# Reading a minibinder interface, mutation by mutation

A leucine lies partway along an exposed β-strand, with an isoleucine two residues before it and a lysine two after. It marks the binding site on our target, a peptidase A2 domain-containing protein from Candidatus Roizmanbacteria.

Target sequence: MLVIKFDYYSDITLRKDNSRVLSVIDRPKIPIKIRLSGKQSNTPILCLIDSGADMNLFPAHMGESIGIDITKYPQSGTRGIGNAPPIVTYKVPNIDLLIGYKAAPDYLIKADVFFTPNQQIPLLGREGFFKFFKMVSFINNEHIELHF

Starting binder, 63 residues: DRREIYKEFLELARTFTVVIEDGRLSLRSDDKTFVFSKEVNILYEDDEYVRLEVNASDLYVED

Here is the predicted structure of the unmutated complex.
């Protein structure tokens, strides 16, 4: 049985006048490289593991950074509440998500990633990420385990 | 255990000055120096605050 462990990333706010920590927010982010058609991200992308997200949703510029013309892919839209404009996404299938890049051989899953021109943090969701593992654990607001 | 070292760092960082040198975050307390081995990512900055992104697995203690 393979288990991969990641500590949460911390967003640390410092006061500039005394260089002391004011607040800390811990988030379940993991470093992922994306690859398609032999092109791979140069640096890891910190992605939020989000059980509230149905799908993997990434900022469009991250797809563009590996040469993906997202406009060639099928559009999808979701209507917001009321008259809010829909969020346009482009579904790109069969993207390699490379996990654990620094400490062990990369583990690879192939998943759909939806890209949107809107700015937001890259999300790893249930359909494109969680379902490839036996278990995804969020432990004590400190670390994640991926159980295969 | 790096998680325990990280908790100690955070507690000390409320009373001791934290330094960024060559893009790396550190803190010296008594006879310990806490150092993050990787360059920090700046998430947000204004005139009063800076927000940094760090990982406990990158923290170590120097003598």
């Amino acid at each position: 049985m393979l288990v991969i462990k990641f500590d949460y990333y911390s967003d640390i706010t410092l006061r500039k006048d005394n260089s002391r920590v004011l607040s800390v927010i811990d988030r379940p982010k993991i470093p992922i490289k994306i690859r398609l058609s032999g092109k791979q991200s140069n640096t890891p992308i910190l992605c939020l593991i989000d059980s509230g997200a149905d799908m993997n949703l990434f900022p469009a510029h991250m797809g563009e950074s590996i040469g993906i013309d997202i406009t060639k892919y099928p559009q999808s839209g979701t209507r917001g509440i009321g008259n809010a404009p829909p969020i346009v996404t482009y579904k790109v299938p069969n993207i390699d998500l490379l996990i654990g890049y620094k400490a062990a051989p990369d583990y690879l899953i192939k998943a759909d990633v939806f890209f949107t021109p809107n700015q937001q943090i890259p999300l790893l969701g249930r359909e494109g990420f969680f379902k490839f593992f036996k278990m995804v654990s969020f432990i004590n607001n400190e670390h994640i385990e991926l159980h295969f | 255990d790096r998680r325990e070292i990280y908790k100690e760092f955070l507690e000390l960082a409320r009373t001791f000055t934290v330094v960024i040198e060559d893009g790396r975050l550190s803190l010296r307390s008594d006879d310990k120096t806490f150092v993050f081995s990787k360059e920090v990512n700046i998430l947000y900055e204004d005139d009063e605050y800076v927000r940094l992104e760090v990982n406990a697995s990158d923290l170590y203690v120097e003598d």

Nothing was tested at the bench: all structures and effects on binding are a model's predictions.

In the starting complex, binder strand 5 paired backbone to backbone with target Ser10, Ile12 and Leu14, while binder helix 1 lay against target Val21, Val24 and Glu142. Each mutant was built on the best design so far and compared with it. Mutated residues always belong to the binder.

## 1. Arg3→Lys/Ala13→Lys/Val54→Ser/Ala56→Gly

In helix 1, Arg3 formed a salt bridge with target Glu142, and Ala13 lay against target Val21. Val54, in strand 5, covered target Ile12; loop residue Ala56 grazed target Asp7.

The result was a large predicted loss. Neither lysine nor the glycine found a steady partner, and Ser54 kept only its backbone pairing. Giving up nonpolar contact and a salt bridge together probably explains it.

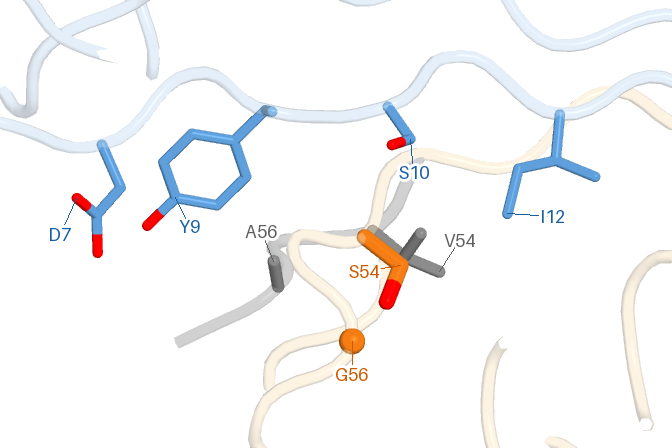
Val54→Ser/Ala56→Gly near target Asp7, Ser10 and Ile12, with old side chains gray, new ones orange and target residues blue. Dashes in these pictures mark polar contacts in a single prediction; the text goes by what most predictions agree on, which may be fewer bonds.

## 2. Val50→Thr/Val54→Phe/Ser57→Asn

The strand 5 valines rested on target Leu14 and Ile12, respectively, and loop residue Ser57 brushed target Asp7.

This mutant was predicted to bind more weakly. Phe54 still covered Ile12 and Asn57 hydrogen-bonded to Asp7, but Thr50 lost side-chain contact with Leu14. Threonine resembles valine in shape, yet its hydroxyl may suit a leucine neighbor poorly.

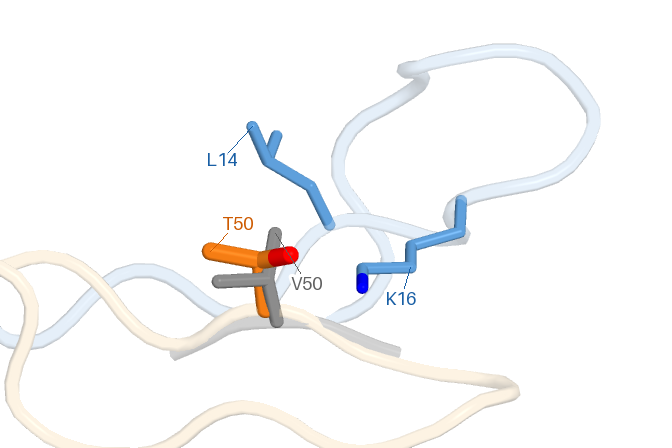
Val50→Thr beside target Leu14 and Lys16.

## 3. Val18→Leu/Leu52→Glu/Asn55→Val

Loop residue Val18 paired with the backbone of target Ser19. In strand 5, Leu52 touched target Leu14, and Asn55 hydrogen-bonded to the backbone of target Asp7 and Tyr8.

By the score, the mutant was far inferior, and no reliable complex emerged. Placing a carboxylate against a hydrophobic patch is a plausible cause, as is removing the asparagine's amide.

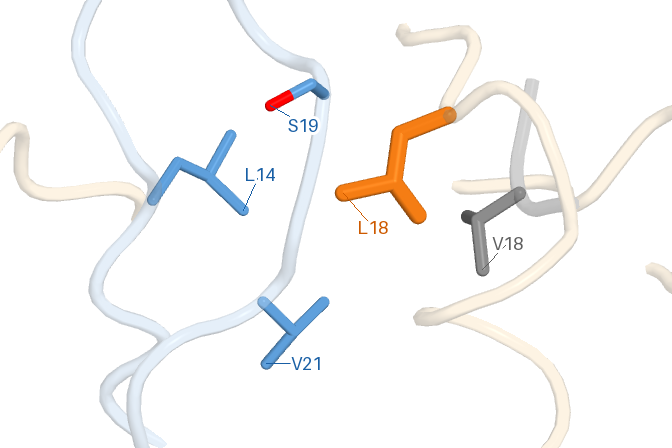
Val18→Leu near target Leu14, Ser19 and Val21.

## 4. Tyr49→Phe/Leu52→Asn

Tyr49, in strand 5, lay across target Thr13, Arg15 and Leu22, while Leu52 paired with target Ile12 and contacted Leu14.

Predicted binding fell sharply, leaving the binder's placement uncertain. Phenylalanine preserves the ring, so suspicion falls on asparagine, which is polar and a poor strand former.

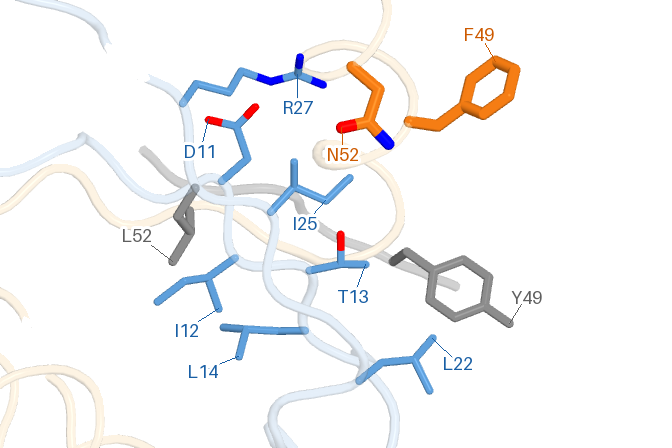
Tyr49→Phe/Leu52→Asn, overlaid on the parent's pose near target Ile12, Thr13, Leu14 and Leu22.

## 5. Arg3→Gln/Leu10→Val/Leu52→Phe

Arg3 bridged to target Glu142, helix residue Leu10 sat on target Val24, and Leu52 leaned on target Leu14.

Predicted binding was essentially unchanged, so the starting design stayed. Gln3 hydrogen-bonded to target Asp7 and the Glu142 backbone, Val10 still reached Val24, and Phe52 spanned target Ile12 and Leu14. These positions apparently tolerated different shapes when their polar or nonpolar character was kept.

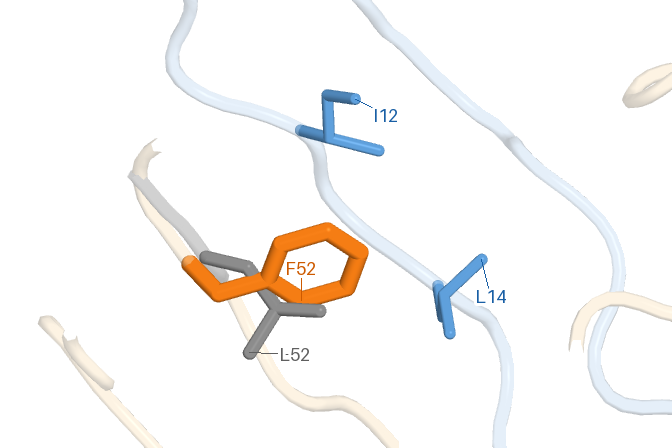
Leu52→Phe beside target Ile12 and Leu14.

## 6. Leu10→Glu/Arg14→Gln

Both positions lie in helix 1. Leu10 covered target Val24, whereas Arg14 only skimmed target Arg20, Val21 and Leu22.

A large predicted loss followed. Glu10 left Val24 and sat near target Asp26, and Gln14 made little contact. Binder Ala13, Thr15 and Val18 lost their backbone bonds to the target, suggesting that repulsion between the two acids displaced this region.

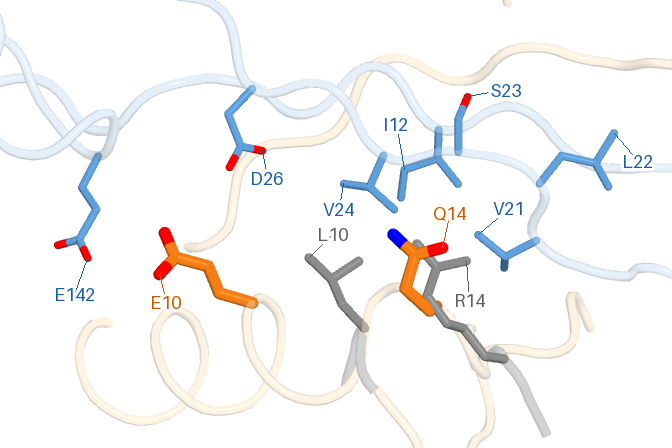
Leu10→Glu/Arg14→Gln near target Val21, Val24 and Asp26.

## 7. Phe9→Ser/Ala13→Ser/Leu52→Met

Helix residue Phe9 grazed target Ile12, Ala13 met target Val21 through side chain and backbone, and Leu52 touched target Leu14.

The mutant was inferior by the score. Met52 preserved the leucine's contacts, but Ser9 found no partner, and Ser13 traded Val21 for a hydrogen bond to target Arg20. The serines may have made this helix face too polar.

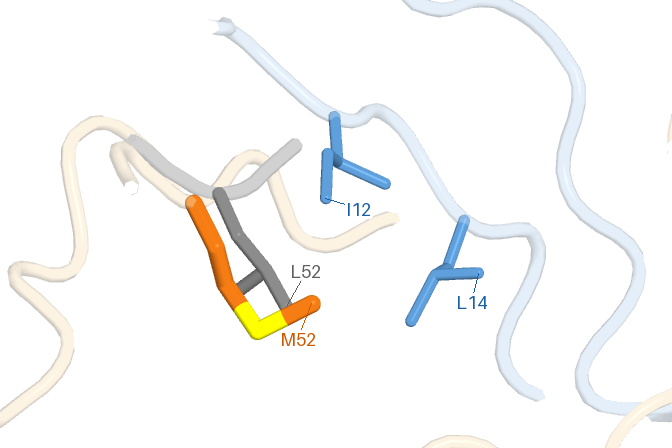
Leu52→Met beside target Ile12 and Leu14.

## 8. Leu10→Glu/Arg14→Met/Leu25→Trp/Glu48→Trp

Leu10 contacted target Val24, and loop residue Glu48 paired with the backbone of target Lys16. Arg14 lightly touched target Arg20 through Leu22, as strand 2's Leu25 did target Leu14.

Much weaker binding was predicted, with no dependable arrangement of the chains. Glu10 may again have opposed target Asp26, though the bulky tryptophans could also be responsible.

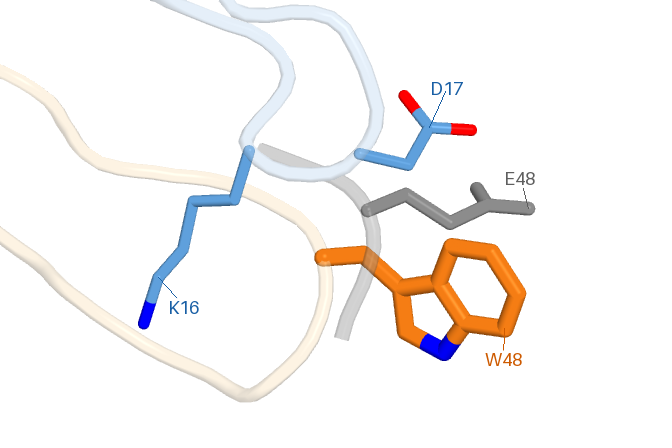
Glu48→Trp near target Lys16 and Asp17.

## 9. Leu10→Lys/Asp47→Glu

Leu10 rested on target Val24; loop residue Asp47 made only glancing contact with target Lys16.

This pair brought a predicted gain and became the best design so far. Lys10 kept the Val24 contact and added a salt bridge to target Asp26, which also gained a hydrogen bond from binder Tyr6. Glu47 remained peripheral. Lysine is the likelier contributor, since its hydrocarbon stem suits the valine and its charged tip the aspartate.

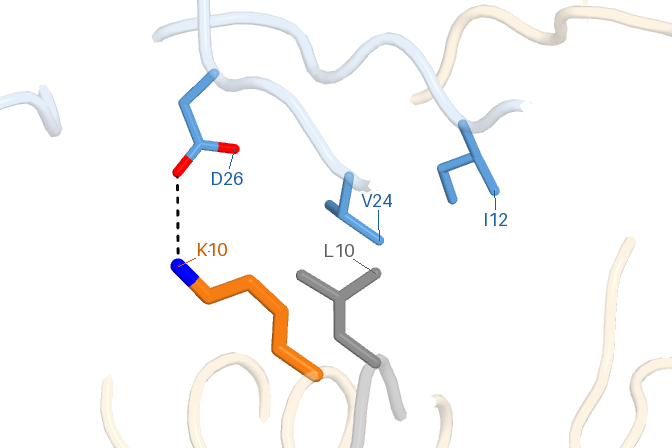
Leu10→Lys near target Ile12, Val24 and Asp26.

## 10. Ala13→Trp/Glu48→Arg/Glu53→Phe

Ala13 sat against target Val21, and Glu48 paired with target Lys16. Glu53, in strand 5, touched target Tyr9 and Leu46 and bridged to Lys29, despite the nearby target Asp11.

The score placed this mutant far below its parent, and the complex was poorly defined. Tryptophan may have crowded the helix, and removing both glutamates probably suited the target's lysines badly.

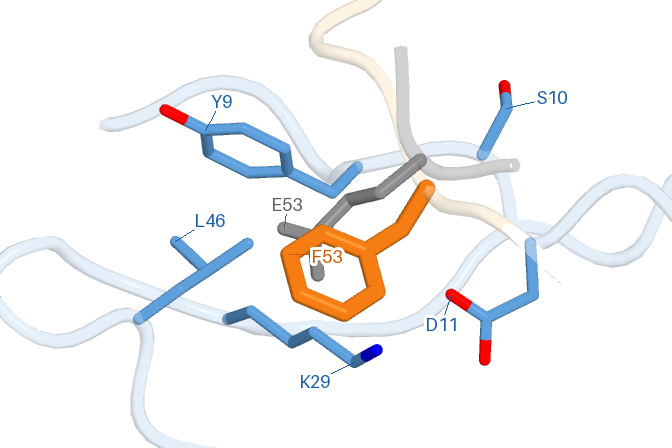
Glu53→Phe near target Tyr9, Asp11, Lys29 and Leu46.

## 11. Lys7→Met/Ala13→Glu/Glu47→Phe

Helix residue Lys7 now scarcely reached target Glu142, and Glu47 brushed target Lys16. Ala13 contacted target Val21.

The predicted loss was large, and the model could not settle on a binding mode. Putting a charge against Val21 is one possible explanation.

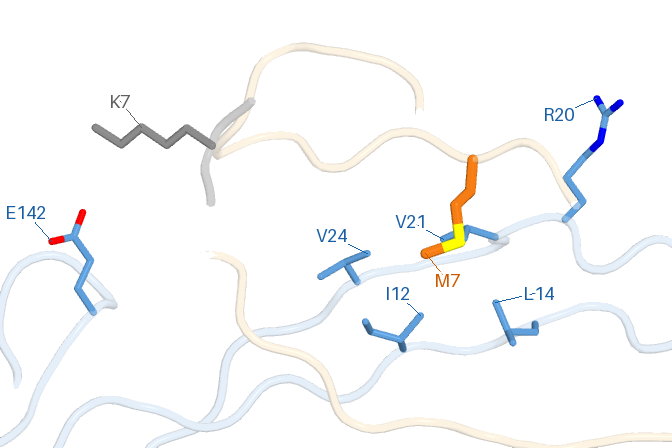
Lys7→Met, overlaid on the parent's pose near target Val24 and Glu142.

## 12. Tyr6→His/Lys7→Ala/Leu52→Glu

Tyr6, in helix 1, hydrogen-bonded to target Ser10 and Asp26. Lys7 grazed target Glu142, and Leu52 paired with the backbone of target Ile12.

This mutant was predicted to bind far more weakly and lacked a convincing placement. Histidine may be too short to replace the tyrosine, and Glu52 again brought charge to a nonpolar surface.

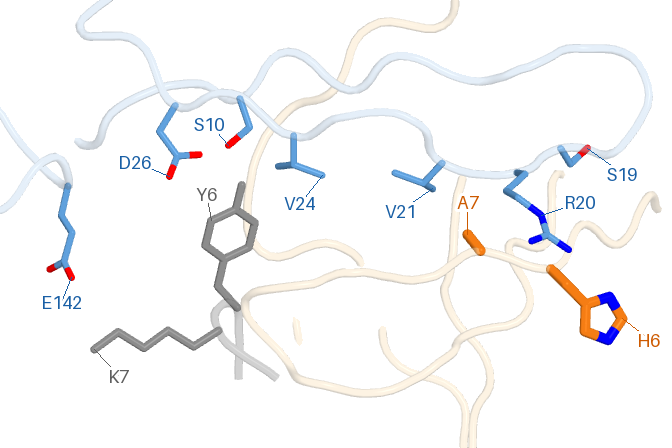
Tyr6→His/Lys7→Ala, overlaid on the parent's pose near target Ser10, Asp26 and Glu142.

## 13. Tyr6→Lys/Ala13→Asn/Glu45→Gln/Val54→Thr

Tyr6 linked target Ser10 and Asp26, while Glu45, in strand 4, bridged to target Lys16. Ala13 and Val54 touched target Val21 and Ile12, respectively.

The outcome was a steep predicted loss. Lys6 formed a salt bridge with Asp26 but abandoned Ser10, and Gln45 offered Lys16 a hydrogen bond instead of a charge. Asn13 and Thr54 lost their nonpolar contacts. The new bridge apparently could not repay these losses.

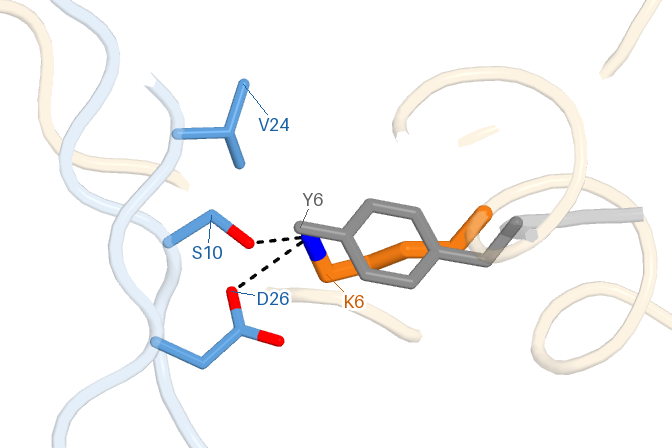
Tyr6→Lys near target Ser10, Val24 and Asp26.

## 14. Tyr6→Ser/Lys7→Glu/Val50→Ala/Asn55→Thr

Tyr6 bonded to target Ser10 and Asp26, with Lys7 close to target Glu142. Val50 covered target Leu14 and Lys16, and Asn55 engaged target Tyr8 and Tyr9.

It proved far inferior by the score, with no trustworthy interface to inspect. Smaller side chains probably left gaps, and Glu7 may have repelled Glu142.

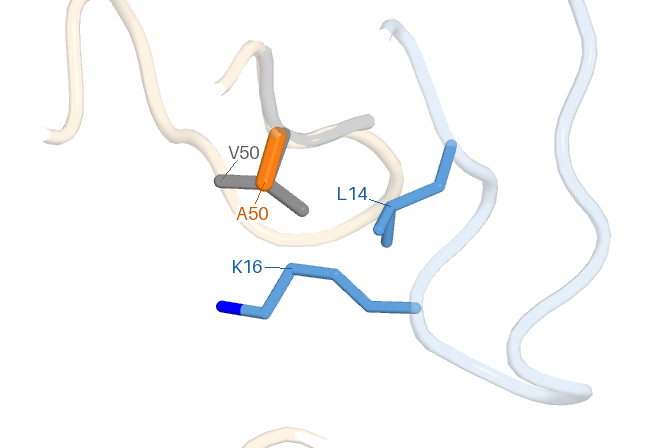
Val50→Ala beside target Leu14 and Lys16.

## 15. Lys7→Arg/Thr17→Arg/Leu52→Val/Ala56→Ile

Lys7 and Ala56 lightly touched target Glu142 and Tyr8, respectively. Loop residue Thr17 lay on target Ser19, and Leu52 paired with target Ile12.

Tighter binding was predicted, and all four mutations were carried forward. Arg7 bridged to Glu142, which binder Arg3 stopped doing, and Ile56 settled against Tyr8. Arg17 and Val52 kept their predecessors' contacts. Arginine's reach, isoleucine's larger surface and valine's preference for strands could each have helped.

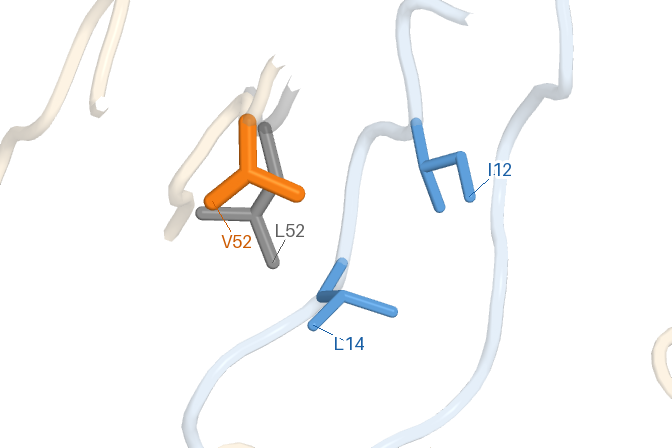
Leu52→Val beside target Ile12 and Leu14.

## 16. Val50→Thr/Arg51→Pro

Val50 covered target Leu14 and Lys16. Its strand 5 neighbor Arg51 touched target Asp11 and hydrogen-bonded to Thr13.

A large predicted loss resulted. Thr50 retained only backbone pairing, Pro51 hardly met the target, and binder Glu45 lost its bridge to Lys16. Proline lacks a backbone NH and probably distorted the strand, compounding the loss of nonpolar contact.

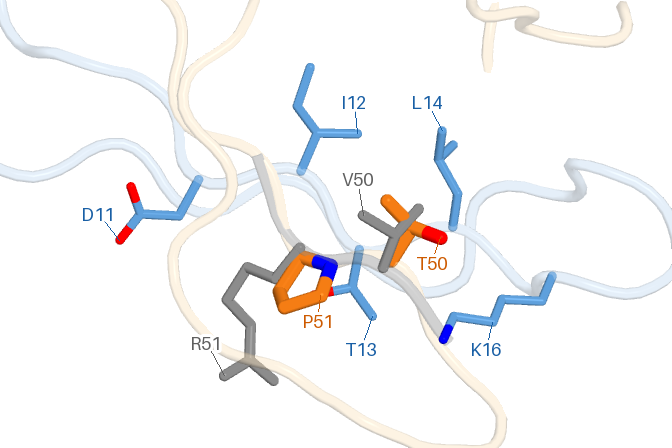
Val50→Thr/Arg51→Pro along target Asp11 to Lys16.

## 17. Arg3→Leu/Phe16→Asn/Arg51→Thr

Arg3 now bridged to target Asp7 and touched Glu142 and His143. Loop residue Phe16 had no steady partner, and Arg51 contacted target Asp11 and Thr13.

This mutant was superior by the score and became the best design so far. Leu3 kept only the Glu142 contact, Asn16 grazed target Ser19 and Arg20, and Thr51 both hydrogen-bonded to and nestled against Thr13. Threonine may favor the paired strand, but the contacts do not clearly explain the gain.

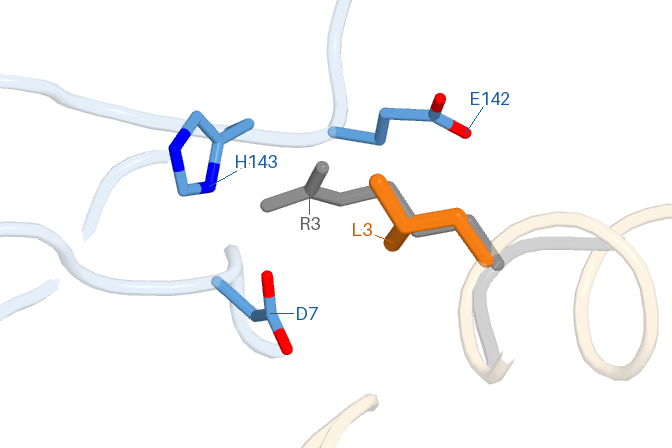
Arg3→Leu near target Asp7, Glu142 and His143.

## 18. Val18→Ile/Val50→Tyr/Thr51→Lys/Ile56→Met

Val18 touched target Leu14 and Val21, and Val50 touched target Leu14 and Lys16. Thr51 bonded to target Thr13, while Ile56 paired with the backbone of target Tyr8.

Predicted binding weakened. Ile18 kept the valine's contacts, but Tyr50 no longer covered Leu14, Lys51 exchanged Thr13 for a position near target Arg27, and Met56 lost the backbone pairing. Charge repulsion and a looser strand fit are plausible reasons.

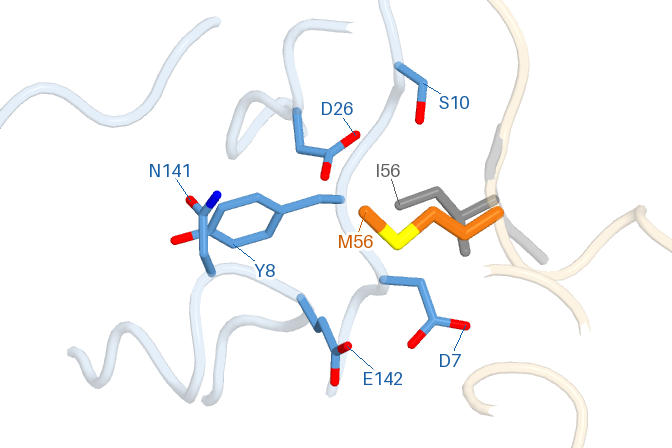
Ile56→Met near target Tyr8, Asp26 and Glu142.

## 19. Ile20→Glu/Glu47→Lys/Asn55→Asp

Ile20, in strand 1, contacted target Leu14. Glu47 skimmed target Lys16, and Asn55 hydrogen-bonded to target Tyr9.

The mutant came out inferior by the score. Glu20 had no steady partner, Lys47 stayed peripheral, and Asp55 touched Tyr9 without the hydrogen bond. Binder Val50 also lost side-chain contact with Leu14, so uncovering that leucine probably contributed.

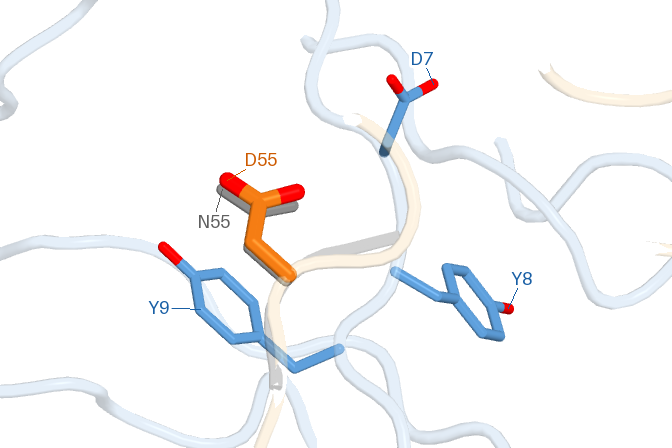
Asn55→Asp near target Asp7, Tyr8 and Tyr9.

## What this target asks of a binder

Mutant 17 was the best overall, combining its mutations with those of mutants 9 and 15. It was far superior to the start by the score, and its interface was confidently predicted.

Final binder: DRLEIYREFKELARTNRVVIEDGRLSLRSDDKTFVFSKEVNILYEDEEYVTVEVNISDLYVED

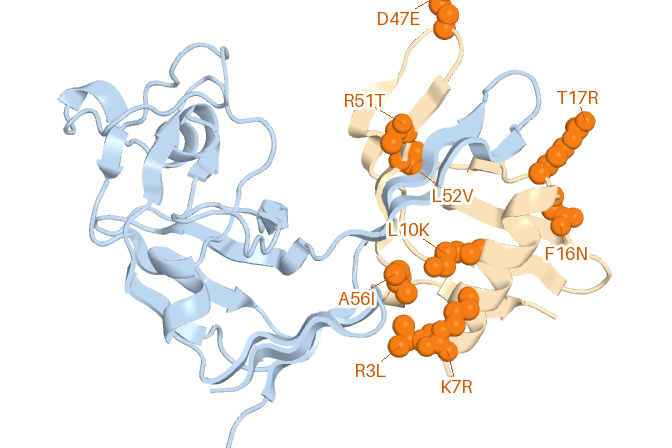
The whole final complex, with the target pale blue, the binder pale orange and side chains that differ from the start as orange spheres.

Because mutations always came in groups, individual preferences remain inferences. The predictions favor a binder strand paired along target Tyr8 to Lys16, with valines at binder positions 50, 52 and 54, threonine at 51, asparagine at 55 and isoleucine at 56. Binder Val18, Ile20 and Val50 supply nonpolar cover for target Leu14, as binder Phe9 does for target Ile12.

Around this core, the predictions favor complementary charges: binder Lys10 with target Asp26, binder Arg7 with target Glu142, and binder Glu45 and Glu53 with target Lys16 and Lys29. They also favor keeping binder Tyr6, which links target Ser10 and Asp26, and the small binder Ala13.

They disfavor an acid at binder position 10, polar side chains at 20, 50, 52 or 54, bulky or polar replacements at 13, and proline in the pairing strand.